User: A tyrosine on one of the target's helices meets several binder side chains at once. The target is a HEPN domain-containing protein from Cyanobacteriota, and the design is a 73-residue minibinder.

Target: MDYLADTWTPLIVQYKTAGDLLLSSNNSEAVAMPAIFLYRQCVELLLKRHILVSLEILQFPFEEFAKGYQKKHSLDYLFCSCQQLIDRLDRCDRAPENVADAIAYFQNLDPDSVSLRYPLRSDGSLFQVTLTEEMLNSVRSHLEQIATFFYEQYLVLITGHCE

Starting binder: QDQAERIRRLIERLKEALRRRAANDDDDDDDDDDDSEDDKELYKILKEFLKEAGLPDDDEYVRRLLRKMLKRQ

Structure prediction before any mutation:
Amino acid sequence: MDYLADTWTPLIVQYKTAGDLLLSSNNSEAVAMPAIFLYRQCVELLLKRHILVSLEILQFPFEEFAKGYQKKHSLDYLFCSCQQLIDRLDRCDRAPENVADAIAYFQNLDPDSVSLRYPLRSDGSLFQVTLTEEMLNSVRSHLEQIATFFYEQYLVLITGHCE
Amino acid sequence: QDQAERIRRLIERLKEALRRRAANDDDDDDDDDDDSEDDKELYKILKEFLKEAGLPDDDEYVRRLLRKMLKRQ
């Protein structure tokens, strides 16, 4: 079966690849904010792809995704939606605690996709992050946990409903 | 973009290999399928996809994921 969600995979890979390239550079601290933003966007796309494919399997029209999820930026909202849809799908696993913690990590950094793009948060406060190698390693580890889980679940979903 | 096309092609190849395996799965015998070309093709495609996506692609992980994808329960 051809899912619209499949068209999202190239962009997800592009965001992860770009973030990985920036963080592997000799001067990763100088490009850390853009790299973290790319990772945060990768997480948002992973969650949205999961929601979209779940809705397609449950035979909802695209308008359900467009109305409820397509323009949302809250990772907590999107993740909660993924978990609720996973409960309705056979052969899917709920996210383990480490994946939930990793999503919360990115949610706290950039709740609305503003904090990593601009010097001010949505409430006008100054965005302040101490950029250390330890923090960047943590960002990388959290992204890997999220991506691994959601790619596994995605592959299970698209292969579990092949005819 | 070349990467986007490679990814789309890998997904298409994966689905096609699964459809072919399902069509050949009418056989009810319990014979050993050590030389199943469909399973070898699935493994190769999955490994390529994981590598392209920047995910773990070591043999033990790929086999474990493939088993999960093929479970009929």

How do they fit together?

Model: All structures and changes in binding here are computed, with nothing measured in a lab. The tyrosine is the target's Y151, met by the binder's helix 2 and following loop. Binder helix 1 lies along the target's D6, T9 and P10, and helix 3 along its E152, L155 and V156.

User: Each candidate alters the running best, initially the starting binder. Take A to V at position 53, in helix 2, where alanine rests on the target's Y151. Is the modelled grip tighter?

Model: Seemingly yes, and this becomes the running best. V53 keeps Y151 and also reaches the target's V13, so its extra methyl groups probably fill a small hydrophobic gap.

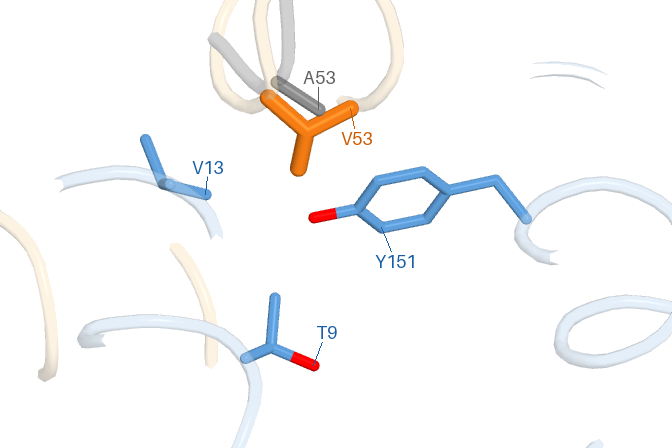
A to V at position 53 near the target's V13 and Y151, with the old side chain gray, the new one orange and target residues blue. Throughout, dashed lines are the polar contacts of just the one model drawn; the text follows the consensus of the predictions, so the two can differ.

User: Does V to F at position 53, replacing that valine between V13 and Y151, leave predicted affinity intact?

Model: No, it drops sharply. F53 touches more of the target, adding I12, K16 and A147, but the binder's Y61 leaves the target's T148. The ring may be too bulky for the helices to settle together.

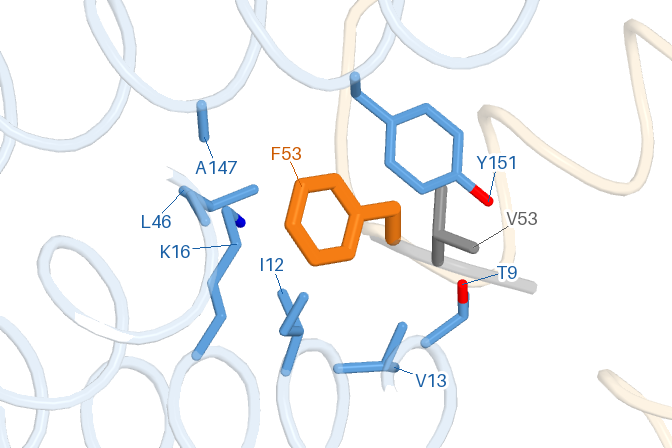
V to F at position 53, with the target's I12, V13, K16, A147 and Y151.

User: What's the computed verdict on L to D at position 14 with M to V at position 69? L14 in helix 1 touches the target's T159; M69 in helix 3 touches L155 and T159.

Model: Very unfavorable: much weaker binding. The binder has no reliable placement, so contacts can't be read. Burying a charge or shortening the methionine could each contribute.

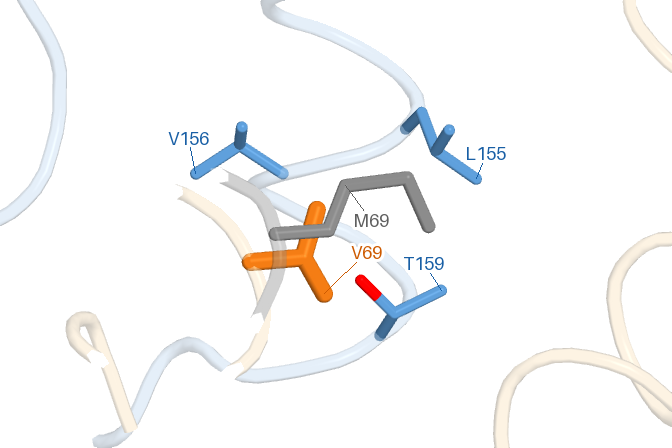
M to V at position 69, with the target's L155, V156 and T159.

User: Does L to V at position 14, again the leucine against T159, improve predicted binding?

Model: No, it binds worse in the model. V14 only grazes T159, and the binder's Y61 loses its hydrogen bond to the target's E152. Valine is probably too short here.

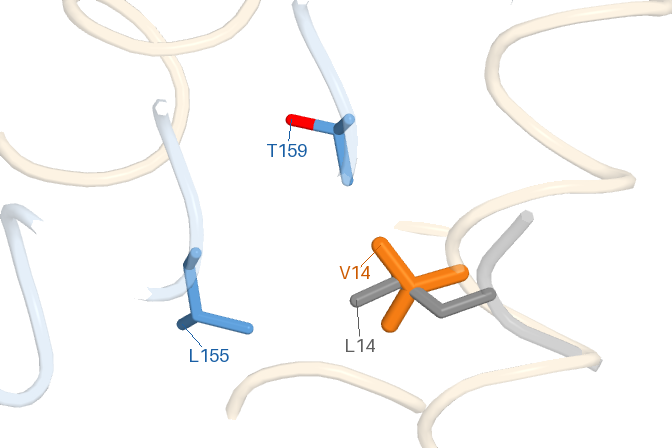
L to V at position 14, with the target's L155 and T159.

User: L55, in the loop after helix 2, lies against the target's A147, T148 and Y151. With L to Y at position 55, is predicted binding stronger or weaker?

Model: Much weaker. Y55 retains only Y151, and the backbone of the binder's G54 loses its hydrogen bond to the target's K16. A large, flat ring probably unseats the loop.

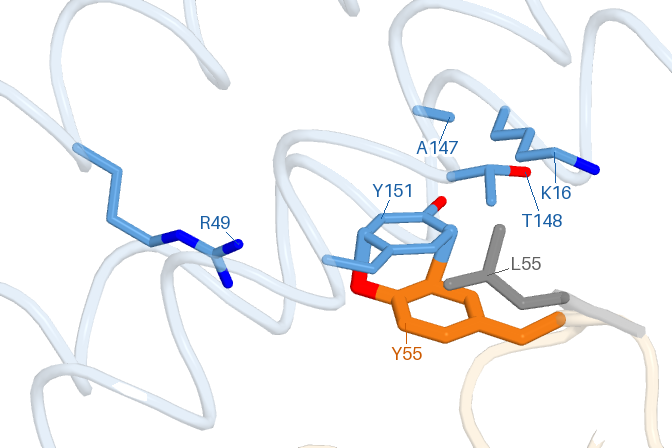
L to Y at position 55, with the target's K16, A147, T148 and Y151.

User: What is the expected effect of F to W at position 49 with Y to F at position 61? F49 in helix 2 meets the target's Y151 and L155; Y61 in helix 3 touches T148 and E152, hydrogen-bonding to the latter.

Model: It is expected to diminish binding greatly. W49 keeps both partners, while F61, lacking the hydroxyl, keeps only T148. Crowding by tryptophan or the loss of E152 might matter, but their shares can't be separated.

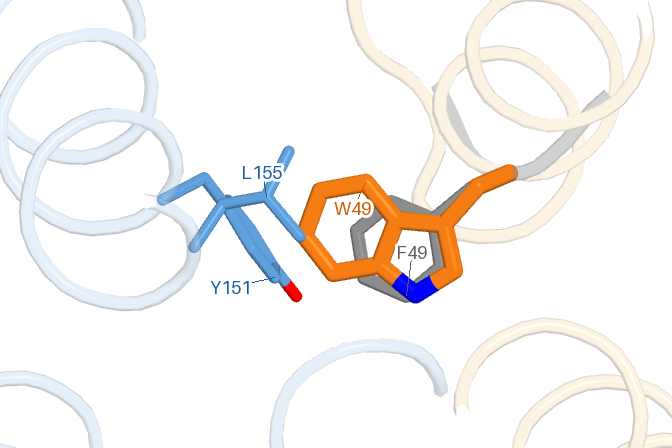
F to W at position 49, with the target's Y151 and L155.

User: Consider I to Y at position 7 with V to I at position 53. I7 in helix 1 sits on the target's T9 and P10, and V53 on V13 and Y151. Does the modelled hold tighten?

Model: Seemingly not; it loosens greatly. Y7 trades T9 and P10 for V13, while I53 keeps valine's partners. Helix 1 may be displaced, though either larger side chain could be responsible.

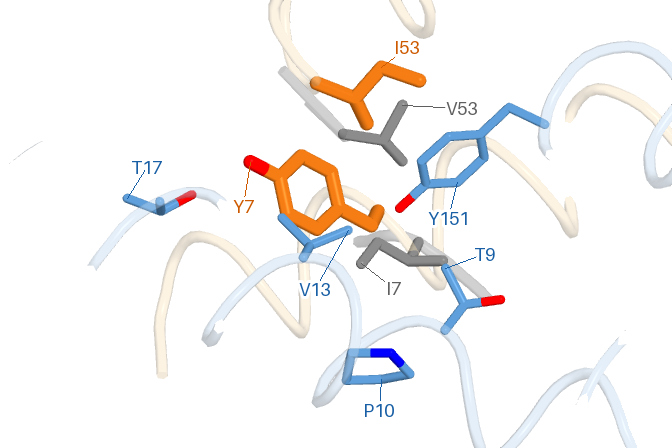
I to Y at position 7 and V to I at position 53, with the target's T9, P10, V13 and Y151.

User: Does predicted affinity survive F to H at position 49 with L to A at position 55? Both old residues touch the target's Y151; F49 also meets L155, and L55 meets A147 and T148.

Model: No, it falls steeply. H49 keeps only L155, A55 keeps only Y151, and the binder's G54 loses its bond to K16. Together, the substitutions probably strip too much hydrophobic cover from around Y151.

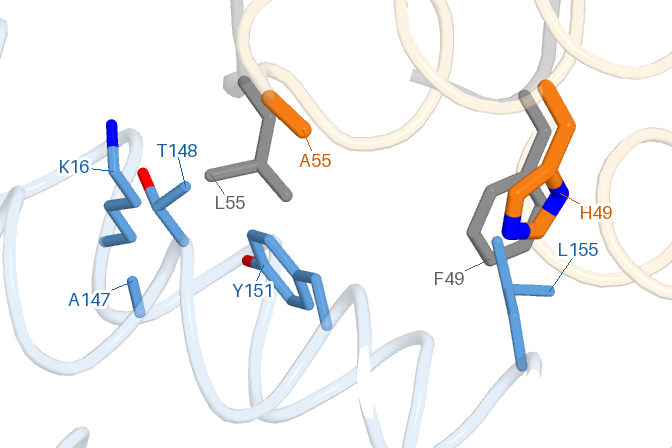
F to H at position 49 and L to A at position 55, with the target's A147, T148, Y151 and L155.

User: What's the computed verdict on R to L at position 8 with R to S at position 72? R8 in helix 1 has no lasting target contact, and R72, near the binder's end, brushes the target's R91.

Model: Favorable: stronger binding, and both carry forward in the running best. L8 settles on the target's P10, the binder's I7 regains V13, and S72 skims R91 and V156. Added hydrophobic contact or less repulsion between arginines could explain it; neither is isolated.

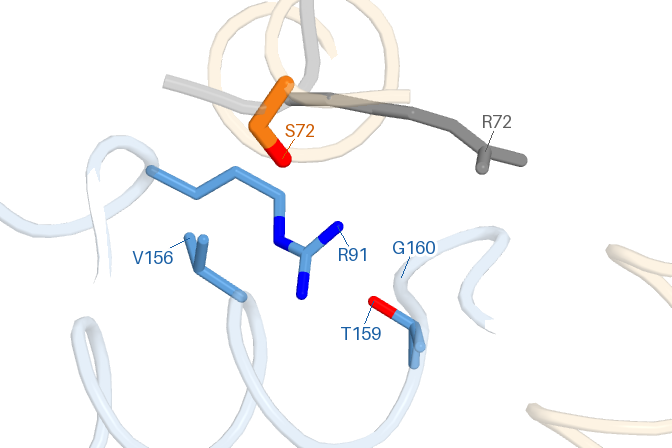
R to S at position 72, with the target's R91 and V156.

User: K68 in helix 3 forms salt bridges with the target's D93 and E152 and touches V156. Does K to R at position 68 raise predicted binding?

Model: No, it stays about the same, so lysine remains. R68 keeps only the E152 bridge, suggesting the other contacts are dispensable.

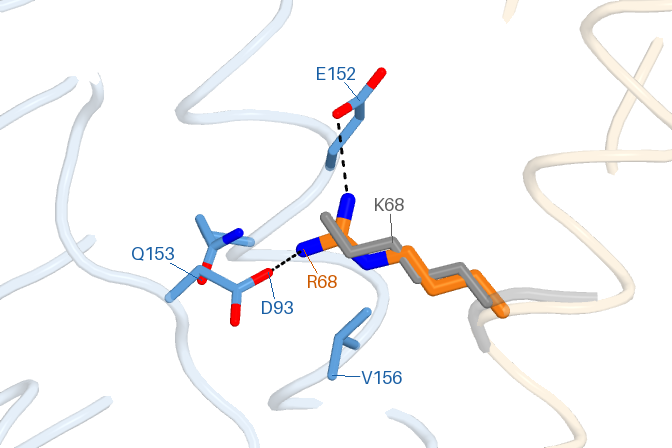
K to R at position 68, with the target's D93, E152 and V156.

User: With M to I at position 69, where methionine spans the target's L155 and T159, is predicted binding stronger or weaker?

Model: Neither, about on par with the running best. I69 gives up T159 but keeps L155, which may be hydrophobic contact enough.

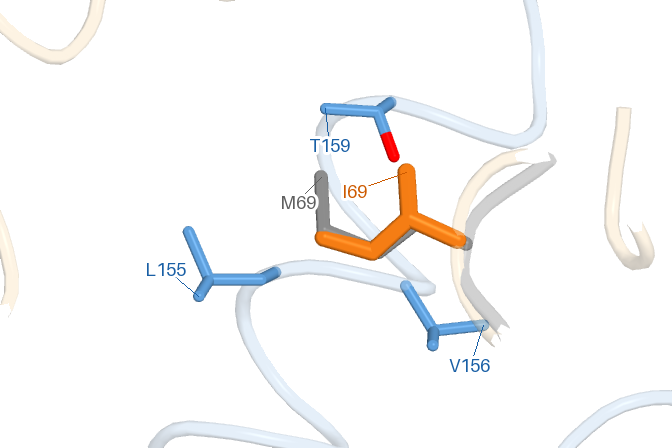
M to I at position 69, with the target's L155 and T159.

User: What should I expect from K to N at position 15 with F to I at position 49? K15 in helix 1 forms a salt bridge with the target's D6, hydrogen-bonds to M1's backbone and touches I158. F49 covers Y151 and L155.

Model: Binding is expected to diminish greatly. N15 touches D2 and hydrogen-bonds to D6, but has no charge for a salt bridge. I49 makes no consistent target contact. Either loss could be costly.

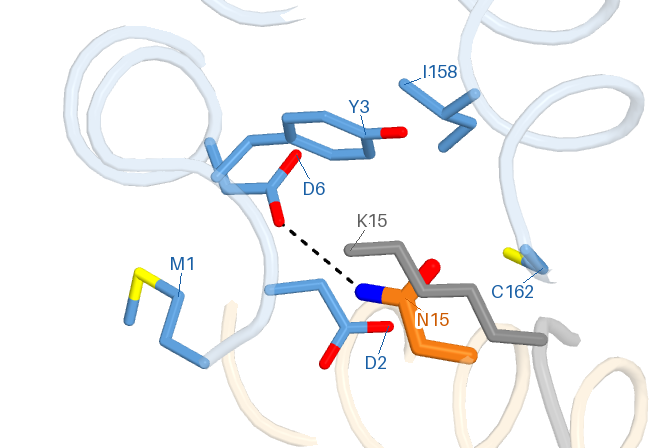
K to N at position 15, with the target's M1, D2, D6 and I158.

User: Does the modelled grip tighten with N to A at position 24 and L to I at position 65? N24 in helix 1 has no regular target partner; L65 in helix 3 leans on the target's E152.

Model: Seemingly not; it stays similar. A24 remains off the interface, and I65 lightly touches E152 and L155. The binder's Y61 lets go of E152, suggesting that hydrogen bond isn't essential.

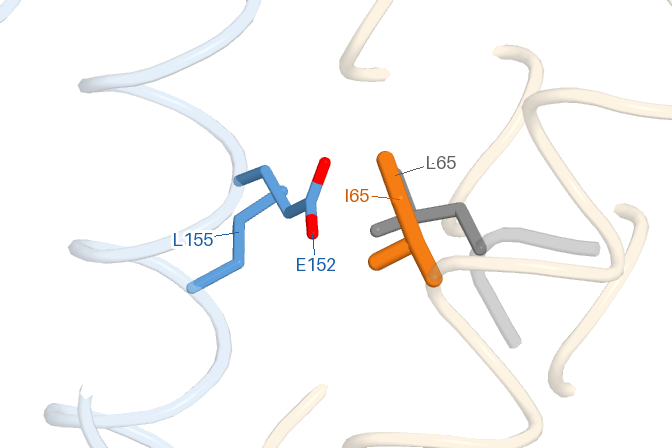
L to I at position 65, with the target's E152 and L155.

User: Does L to I at position 65 alone, replacing the leucine on E152, leave predicted affinity intact?

Model: Yes, it is essentially unchanged. I65 rests on E152 and L155, while the binder's Y61 moves its hydrogen bond to the backbone of the target's T148. This stretch seems adaptable, and the running best keeps leucine.

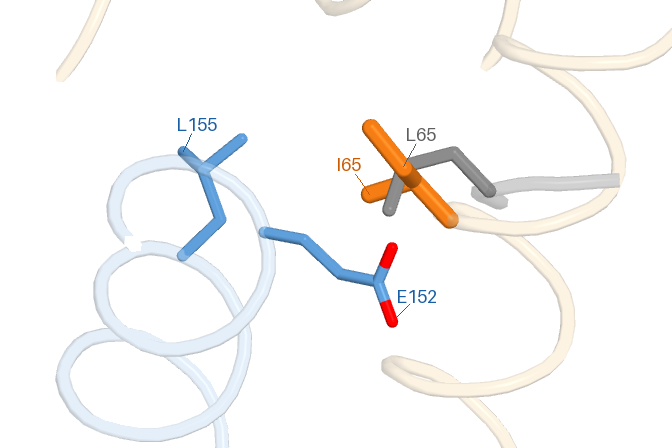
L to I at position 65 alone, with the target's E152 and L155.

User: What's the computed verdict on A to G at position 4 with L to I at position 55? A4 in helix 1 touches the target's P10, and L55 touches A147, T148 and Y151.

Model: Indifferent: no real change. G4 scarcely reaches P10, but I55 keeps all three partners, probably because it matches leucine's size and hydrophobicity.

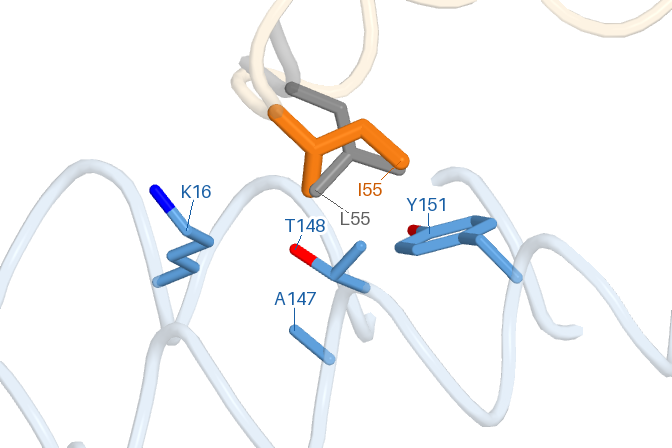
L to I at position 55, with the target's A147, T148 and Y151.

User: Does L to A at position 55 alone, at that same three-way contact, improve predicted binding?

Model: No, it binds far worse in the model. A55 only grazes Y151, and the binder's G54 loses its bond to the target's K16. A medium-sized aliphatic side chain seems to anchor the loop.

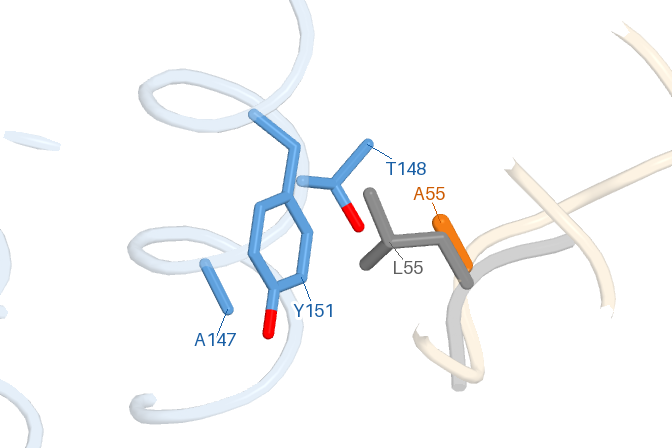
L to A at position 55, with the target's A147, T148 and Y151.

User: Take F to I at position 49 with G to Q at position 54. F49 meets the target's Y151 and L155, and the loop's G54 bonds to K16 through its backbone. Is predicted binding stronger or weaker?

Model: Much weaker. Q54 hydrogen-bonds to K16 and T17, but I49 leaves Y151 and hardly reaches L155. Losing the ring is a plausible cause, as is losing glycine's backbone freedom.

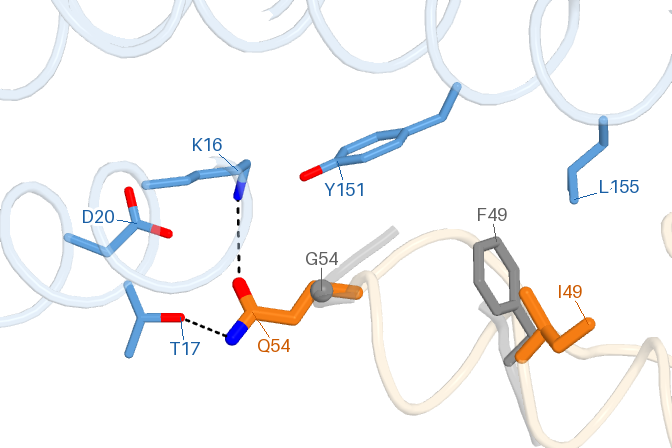
F to I at position 49 and G to Q at position 54, with the target's K16, T17, Y151 and L155.

User: What is the expected effect of A to S at position 22, a helix 1 residue without a stable target contact?

Model: Essentially none. S22 finds no partner either, so its hydroxyl probably just meets water.

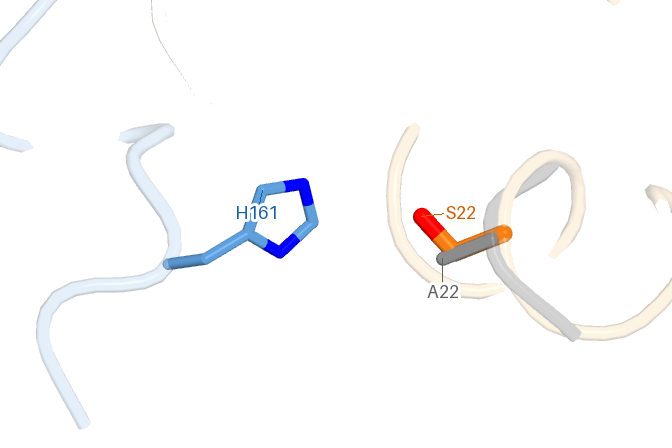
A to S at position 22, with the target's H161.

User: L46 in helix 2 just brushes the target's L155. Does L to I at position 46 tighten the modelled hold?

Model: Seemingly not; it stays similar. I46 loses that faint contact, and small gains and losses elsewhere may cancel.

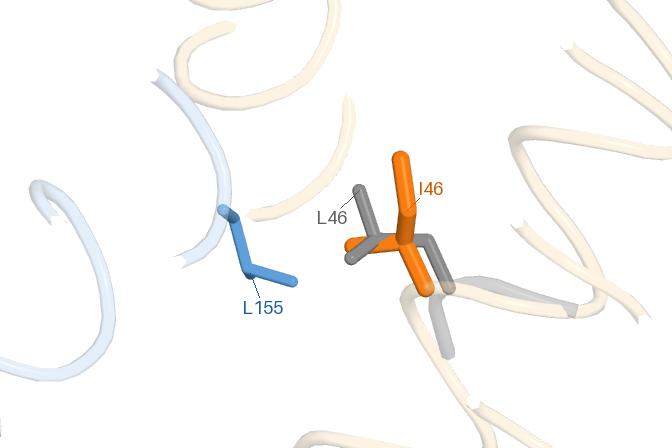
L to I at position 46, with the target's L155.

User: Which design is best overall?

Model: The one carrying A to V at position 53, R to L at position 8 and R to S at position 72. It is predicted to bind far better than the start, with a confidently modelled interface.

Final binder: QDQAERILRLIERLKEALRRRAANDDDDDDDDDDDSEDDKELYKILKEFLKEVGLPDDDEYVRRLLRKMLKSQ

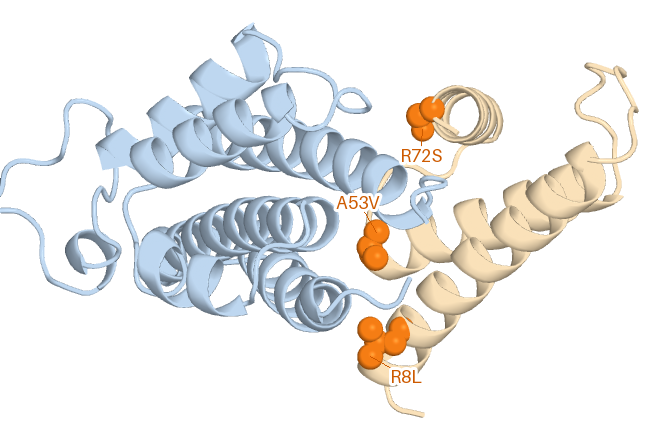
The whole final complex, target pale blue and binder pale orange, with side chains that differ from the start as orange spheres.

User: What does this target want from a binder?

Model: The predictions favor closely sized hydrophobic side chains around the target's Y151: valine at binder position 53, leucine or isoleucine at 55, and probably phenylalanine at 49, though it is only ever replaced alongside another residue. The binder's G54 links this patch to the target's K16.

In helix 1, they favor leucine at 14 against the target's T159. Less certainly, they favor I7 and L8 over the target's P10, K15 paired with its D6, and serine at 72 near its R91. Helix 3 is more forgiving, accepting isoleucine at 65 or 69 and arginine at 68.

They disfavor aromatic rings at 53 or 55 and shorter side chains at 14 or 55. Extra contacts alone don't ensure better predicted binding; the side chain has to fit.